# Tuning a nanobody against a GNAT family acetyltransferase

The target is a GNAT family acetyltransferase from an unclassified Geomicrobium: MVLLSLADPDQGKIQTYGASGYVYVLERGGAIVGVYVLMAQADNQVEVMNVAVDERFQGQGLGTQLVKHAIAEARRMKFAQIMIKTGSTGVAQLYVYQKCGFRMAHIVHDHFINEYEQPIFENGIQLRDQVVLVQSL

The starting nanobody, numbered sequentially like the target, is: QVQLVESGGGLVQAGGSLRLSCTASGRTGGINAMAWFRQAPGKEREFLATVRLINGKTYYMDSVKGRFTISRDKGKNTVYLQMDSLKPEDTAVYYCTAFDSILEGRMYWGQGTQVTVSS

Predicted complex (target, then binder):
Amino acid sequence: MVLLSLADPDQGKIQTYGASGYVYVLERGGAIVGVYVLMAQADNQVEVMNVAVDERFQGQGLGTQLVKHAIAEARRMKFAQIMIKTGSTGVAQLYVYQKCGFRMAHIVHDHFINEYEQPIFENGIQLRDQVVLVQSL
Amino acid sequence: QVQLVESGGGLVQAGGSLRLSCTASGRTGGINAMAWFRQAPGKEREFLATVRLINGKTYYMDSVKGRFTISRDKGKNTVYLQMDSLKPEDTAVYYCTAFDSILEGRMYWGQGTQVTVSS
Repeated sequence: MVLLSLADPDQGKIQTYGASGYVYVLERGGAIVGVYVLMAQADNQVEVMNVAVDERFQGQGLGTQLVKHAIAEARRMKFAQIMIKTGSTGVAQLYVYQKCGFRMAHIVHDHFINEYEQPIFENGIQLRDQVVLVQSL
Repeated sequence: QVQLVESGGGLVQAGGSLRLSCTASGRTGGINAMAWFRQAPGKEREFLATVRLINGKTYYMDSVKGRFTISRDKGKNTVYLQMDSLKPEDTAVYYCTAFDSILEGRMYWGQGTQVTVSS
């Protein structure tokens, strides 16, 4: 099933994969310029995954629009809580998510050390910890 | 910047097989997933399959499940799409994508590789 909505609601598109995952795309001029995934979790929760904007369309607030759209979709689908995860060194992502109403809930220490084969660096800091943010719906 | 290069496309008879590959280069440390899309002439681009790089978990659209297999080369930023039992309706330009939702919230597209399945 394909649902259409976003900042230009006649242009959005939804593709689903798997029993619990939904891919949402933002189209402009026939090109896919943004994406996020909703993945249903236990206890009537949903996780927003893979929020991404085409690198050519950065700086236009599309990431914030995708996150806001995901919150609205999760509410429409009657989930009780929405969750998003990001690296502790991702100050821009932490800012956007909190501005969209997410609150930090807990830290998964050494997530990026334990789950990734290579060290990841952002702004001269080795990325080690994952921040989990939540919002009641 | 991340650059994606697809290869492996070509002409094949119905019932045949092809294996596509896609290699990511550049600032790849934040890439957490890679995927394949396709676009047939006159149709919208459609998602086919994705693989998470962290654990190798895969997801497929029902239209290709059982015929297509996405996989990755552990330790490299390369993903493959093995396409078996090809049909003329699989004719399309196949695009690789990469998602960097860890560091930058960016997605990247390859230039595409043509697959043509003759009847």

All structures and binding effects here are computed rather than measured.

## R52P+I54V+L103F

R52P+I54V+L103F in the binder is predicted to weaken binding relative to the starting design, our baseline. In CDR2, proline loses arginine's contact with target M49, and V54 keeps target Y116 but not E115. In CDR3, F103 retains the backbone hydrogen bond to target Q93 and the contact with E122, but leaves I120. Thinner packing may explain the decline, though no single replacement can be blamed. The baseline stays.

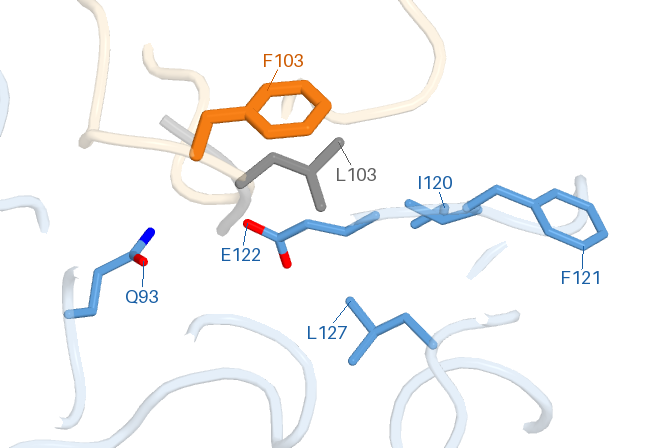
L103F near target Q93, I120 and E122, with the old side chain gray, the new one orange and target residues blue. Each close-up shows one of several predicted models, with close polar atoms joined by dashes; the discussion ignores those that don't recur across predictions.

## I54N

With I54N, the complex is predicted to form about as readily as the baseline. Asparagine still rests against target Y116 but gives up E115, while binder I102 gains target I120. This CDR2 position apparently does not require a hydrophobic side chain. The replacement is not kept.

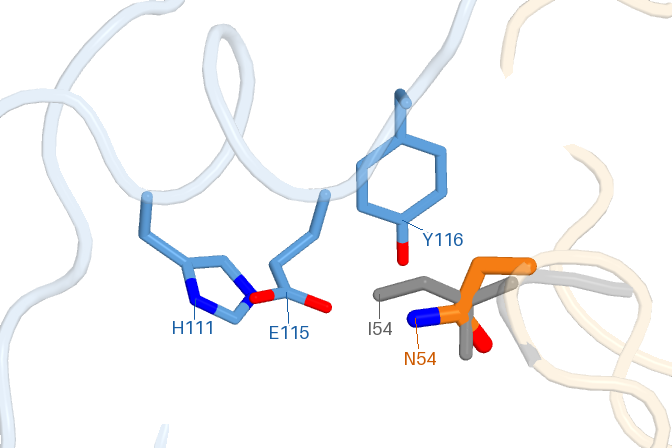
I54N beside target E115 and Y116.

## G105N

The computed verdict on G105N is stabilizing for binding. Glycine at this CDR3 position offers only a backbone hydrogen bond to the backbone of target V53. Asparagine preserves it and adds hydrogen bonds to target Q93 and the V51 backbone, while binder R106 gains one to target Q58. The amide, both donor and acceptor, probably satisfies polar groups that glycine leaves unused. This mutant becomes the baseline.

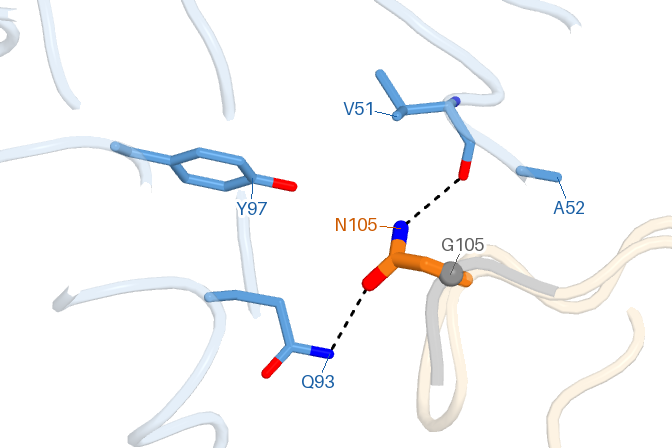
G105N among target V51, A52, Q93 and Y97.

## F99R+N105T

F99R+N105T is predicted to weaken binding greatly. The mutant cannot be placed reliably on the target, so its contacts are unknown. Arginine puts a charge where CDR3's F99 lay against hydrophobic target V35, and threonine removes the hydrogen-bonding amide at 105. Either could be responsible, and both are discarded.

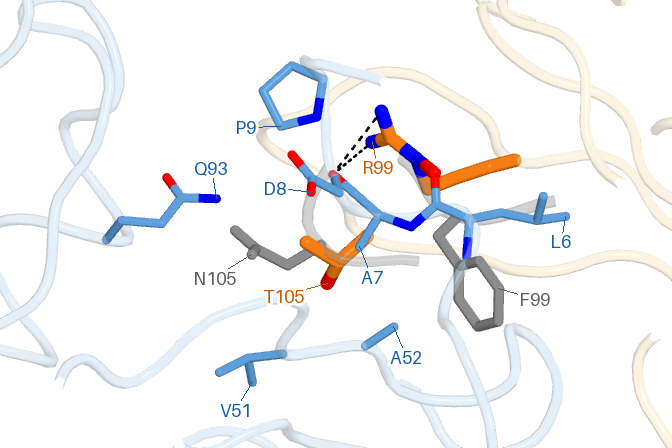
F99R+N105T, drawn with target residues including V51, A52 and Q93.

## I54V+F99M+M107H

Upon I54V+F99M+M107H, the modelled complex forms far less readily. V54 keeps its target partners, and M99 adds target N50 to V35. In CDR3, H107 retains the backbone pairing with target V53 and E55, but trades methionine's packing against I32, G34, V53 and D54 for V35 and A52. A polar ring may fit this strand surface less well than flexible methionine, although it is not tested alone. The baseline is unchanged.

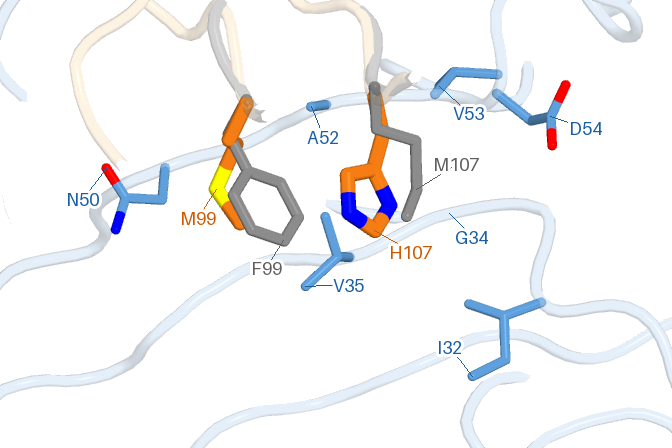
F99M and M107H near target I32, V35, N50 and A52.

## Y108T

Y108T comes out as roughly neutral for predicted binding. Threonine touches target E55 just as tyrosine does, suggesting that this end of CDR3 needs no aromatic ring. Nearby, target Q58 loses binder R106 but gains a hydrogen bond to the backbone of binder N105. Y108 stays.

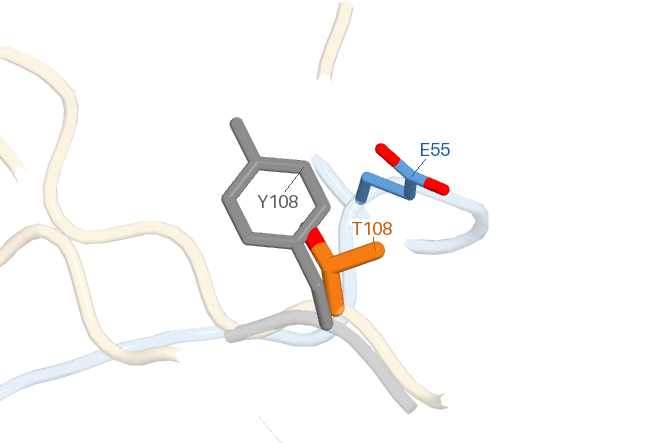
Y108T next to target E55.

## N105D

N105D in the binder is expected to weaken binding. Aspartate keeps the backbone pairing with target V53 and finds a hydrogen bond to Y97, but loses those to Q93 and the V51 backbone. The likely lesson is that similar shape is not enough: a carboxylate cannot donate hydrogen bonds as an amide does, and its charge is costly to bury. N105 is retained.

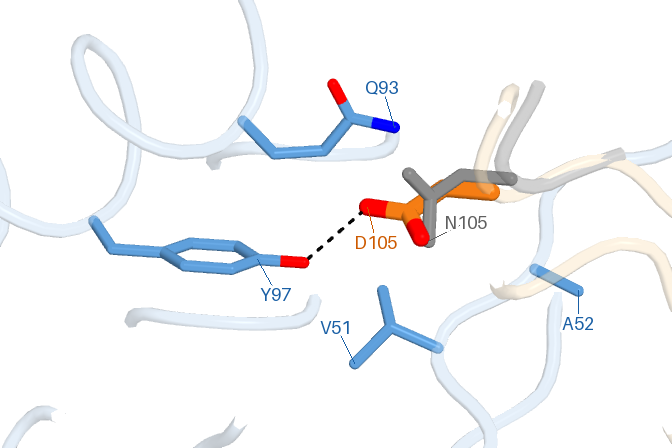
N105D among target V51, Q93 and Y97.

## F99Y+I102T

With F99Y+I102T, the complex is predicted to form less readily. Y99 reaches target N50 and A52 as well as V35. In CDR3, T102 keeps target F112 and makes backbone hydrogen bonds to T86 and G87, but loses Y116. Binder N105 also loses its bonds to target V51 and Q93. The new contacts seem not to repay these losses, and neither replacement is kept.

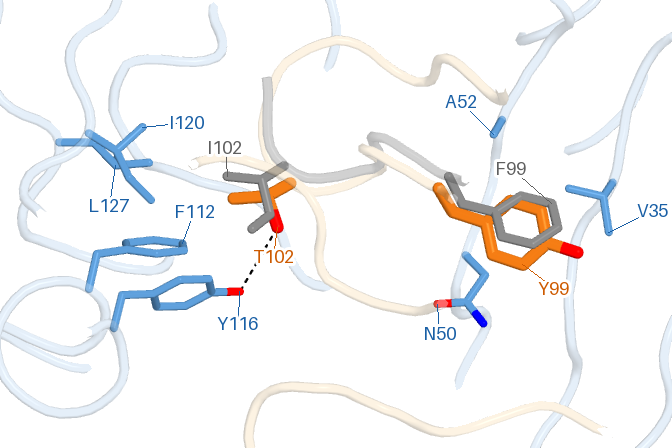
F99Y and I102T with target V35, N50, F112 and Y116.

## F99L+S101T

The prediction for F99L+S101T is stabilizing. Leucine keeps target V35 and adds N50, while T101, also in CDR3, touches N50 as serine does. Binder M107 gains target V33, although the contacts of binder N32 with target N50 and binder I54 with target E115 disappear. A smaller aliphatic side chain and an added methyl group may fit more snugly here, but their contributions cannot be separated. This mutant is the new baseline.

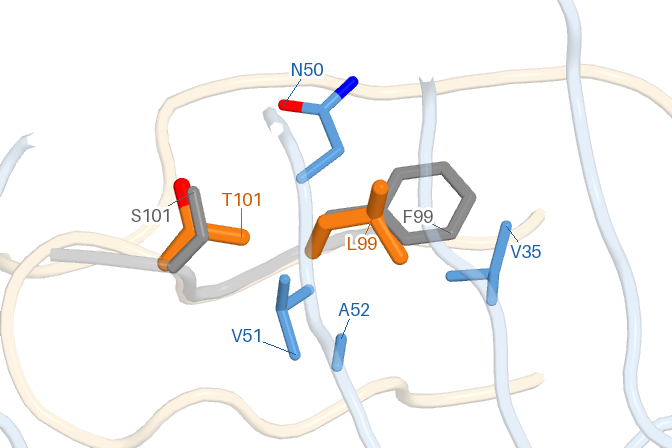
F99L+S101T near target V35, N50 and A52.

## L99P+E104F

L99P+E104F is predicted to weaken binding sharply. P99 keeps target N50 but loses V35, and binder I102 loses target I120. F104, like the glutamate it replaces in CDR3, only grazes target Q93. Proline may distort the loop, while the phenyl ring finds little to bury itself against. The baseline holds.

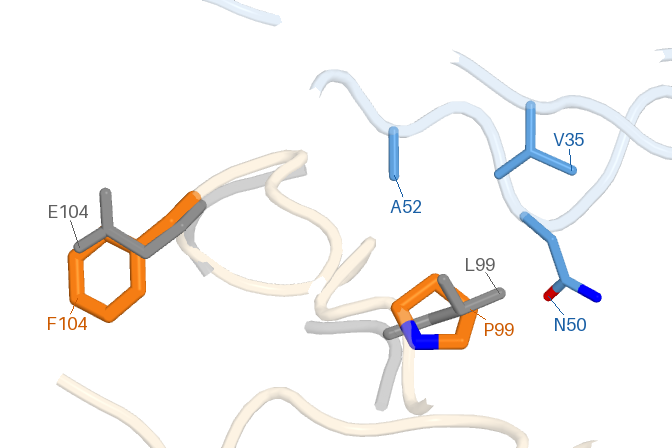
L99P+E104F, drawn with target V35, N50 and A52.

## R52L+R106Q+Y108N

Upon R52L+R106Q+Y108N, the computed complex forms less readily. Position 52 stays marginal, brushing target N50 instead of M49. N108 hydrogen-bonds to target E55, and Q106 still touches E55 but loses arginine's packing and hydrogen bond with Q58. Removing a positive charge beside the target's glutamate may contribute. None of these replacements is carried forward.

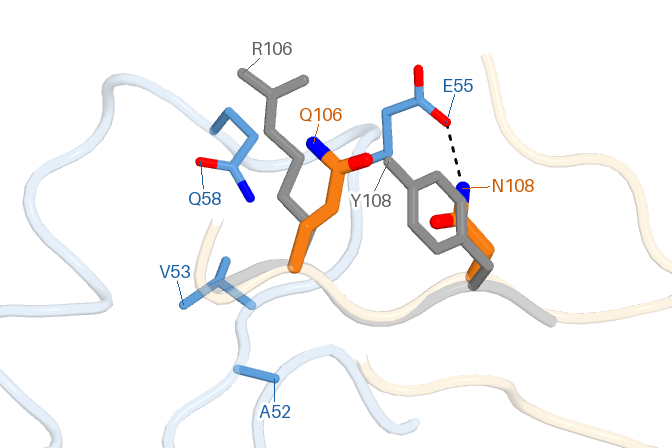
R106Q and Y108N near target E55 and Q58.

## R52Y

R52Y is computed to be about neutral for binding. Where arginine now scarcely reaches target M49, tyrosine packs against M49 and N50 and hydrogen-bonds to N50. Framework residue F37 also gains target V25. Extra contacts evidently do not guarantee a better prediction, and the baseline keeps R52.

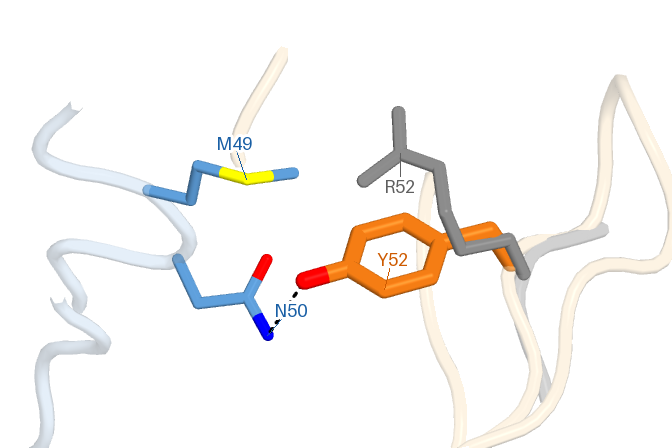
R52Y beside target M49 and N50.

## I102S+Y108F

I102S+Y108F is predicted to weaken binding substantially. Isoleucine nestles among target F112, Y116 and I120, whereas serine makes only glancing contact with Y116 and L127. F108 keeps target E55, though binder R106 loses it. Since position 108 tolerated threonine earlier, emptying the hydrophobic cluster is the likelier cause. The mutant is set aside.

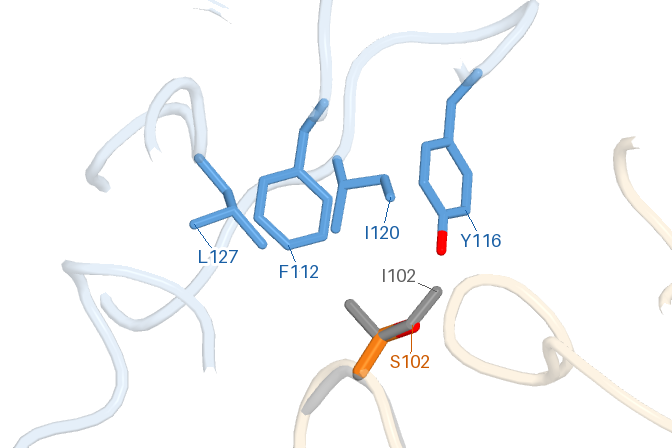
I102S facing target F112, Y116, I120 and L127.

## I102R+R106T

With I102R+R106T, the modelled complex forms less readily. R102 keeps isoleucine's contacts with target F112, Y116 and I120. T106 keeps target E55 and the hydrogen bond to Q58, but no longer packs against Q58. With contacts so similar, charge offers a possible explanation: the mutant adds one in a hydrophobic cluster and removes one beside an acid. The baseline remains.

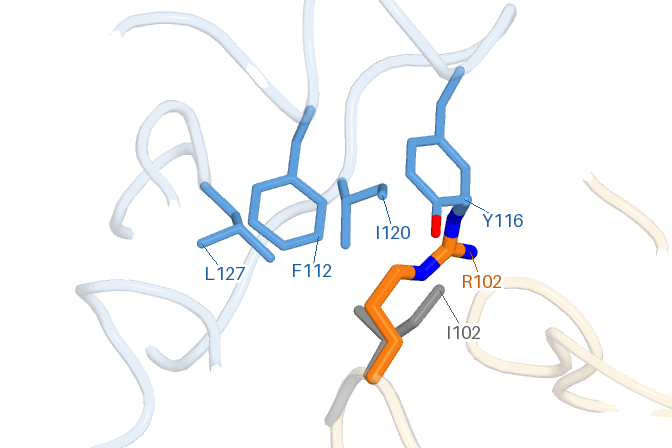
I102R among target F112, Y116 and I120.

## G29S+R52Y+E104T

The computed verdict on G29S+R52Y+E104T is stabilizing. Y52 again packs against target M49 and N50 and hydrogen-bonds to N50, while binder R106 loses its hydrogen bond to target Q58. Position 29 in CDR1 only skims target I120, before and after, as position 104 does Q93. Because R52Y alone was about neutral on the same baseline, the gain probably involves G29S, E104T or both, but the contacts do not explain it. All are kept.

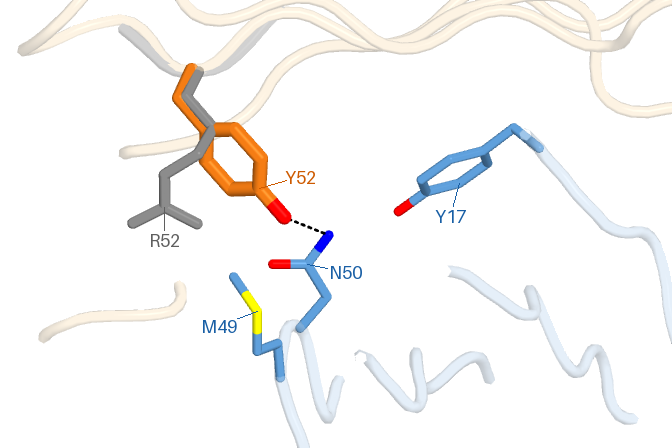
R52Y near target Y17, M49 and N50.

## The resulting design

The best design carries G29S+R52Y+F99L+S101T+E104T+G105N. It has a confidently modelled interface and is predicted to bind far better than the starting nanobody.

Its sequence is: QVQLVESGGGLVQAGGSLRLSCTASGRTSGINAMAWFRQAPGKEREFLATVYLINGKTYYMDSVKGRFTISRDKGKNTVYLQMDSLKPEDTAVYYCTALDTILTNRMYWGQGTQVTVSS

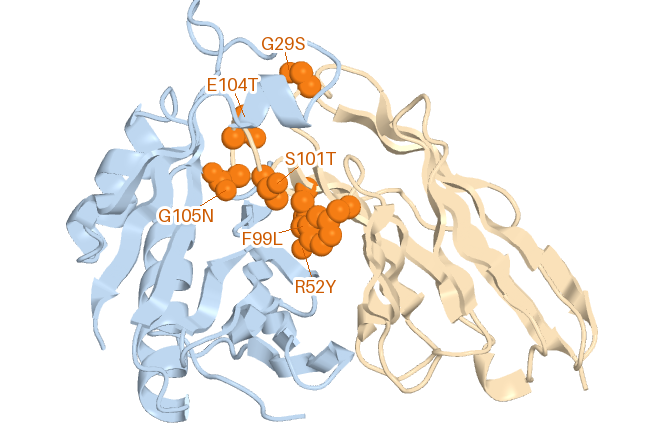
The whole final complex, with the target pale blue, the binder pale orange and side chains that differ from the start as orange spheres.

## What this target favors

The predictions favor a CDR3 that pairs its backbone, at 105 and 107, with target V53 and E55. Asparagine at 105 has the clearest support, its amide reaching target Q93 and the V51 backbone. Evidence from combined replacements also favors isoleucine at 102 against target F112, Y116 and I120, methionine at 107 along the target's strands, and leucine at 99 with threonine at 101 near target V35 and N50. The preferred designs keep L103 against target I120 and E122, and R106 beside target E55 and Q58.

Binder positions 52, 54 and 108 look more tolerant. Framework residues F37, F47 and W109 cover target Y17, V23, V25 and I32, and binder E44 forms a salt bridge with target K13, but these positions remain untested.

The predictions argue against aspartate at binder position 105. Less certainly, because other replacements accompanied them, they disfavor polar or charged side chains at 102, arginine or proline at 99, histidine at 107 and the loss of arginine at 106.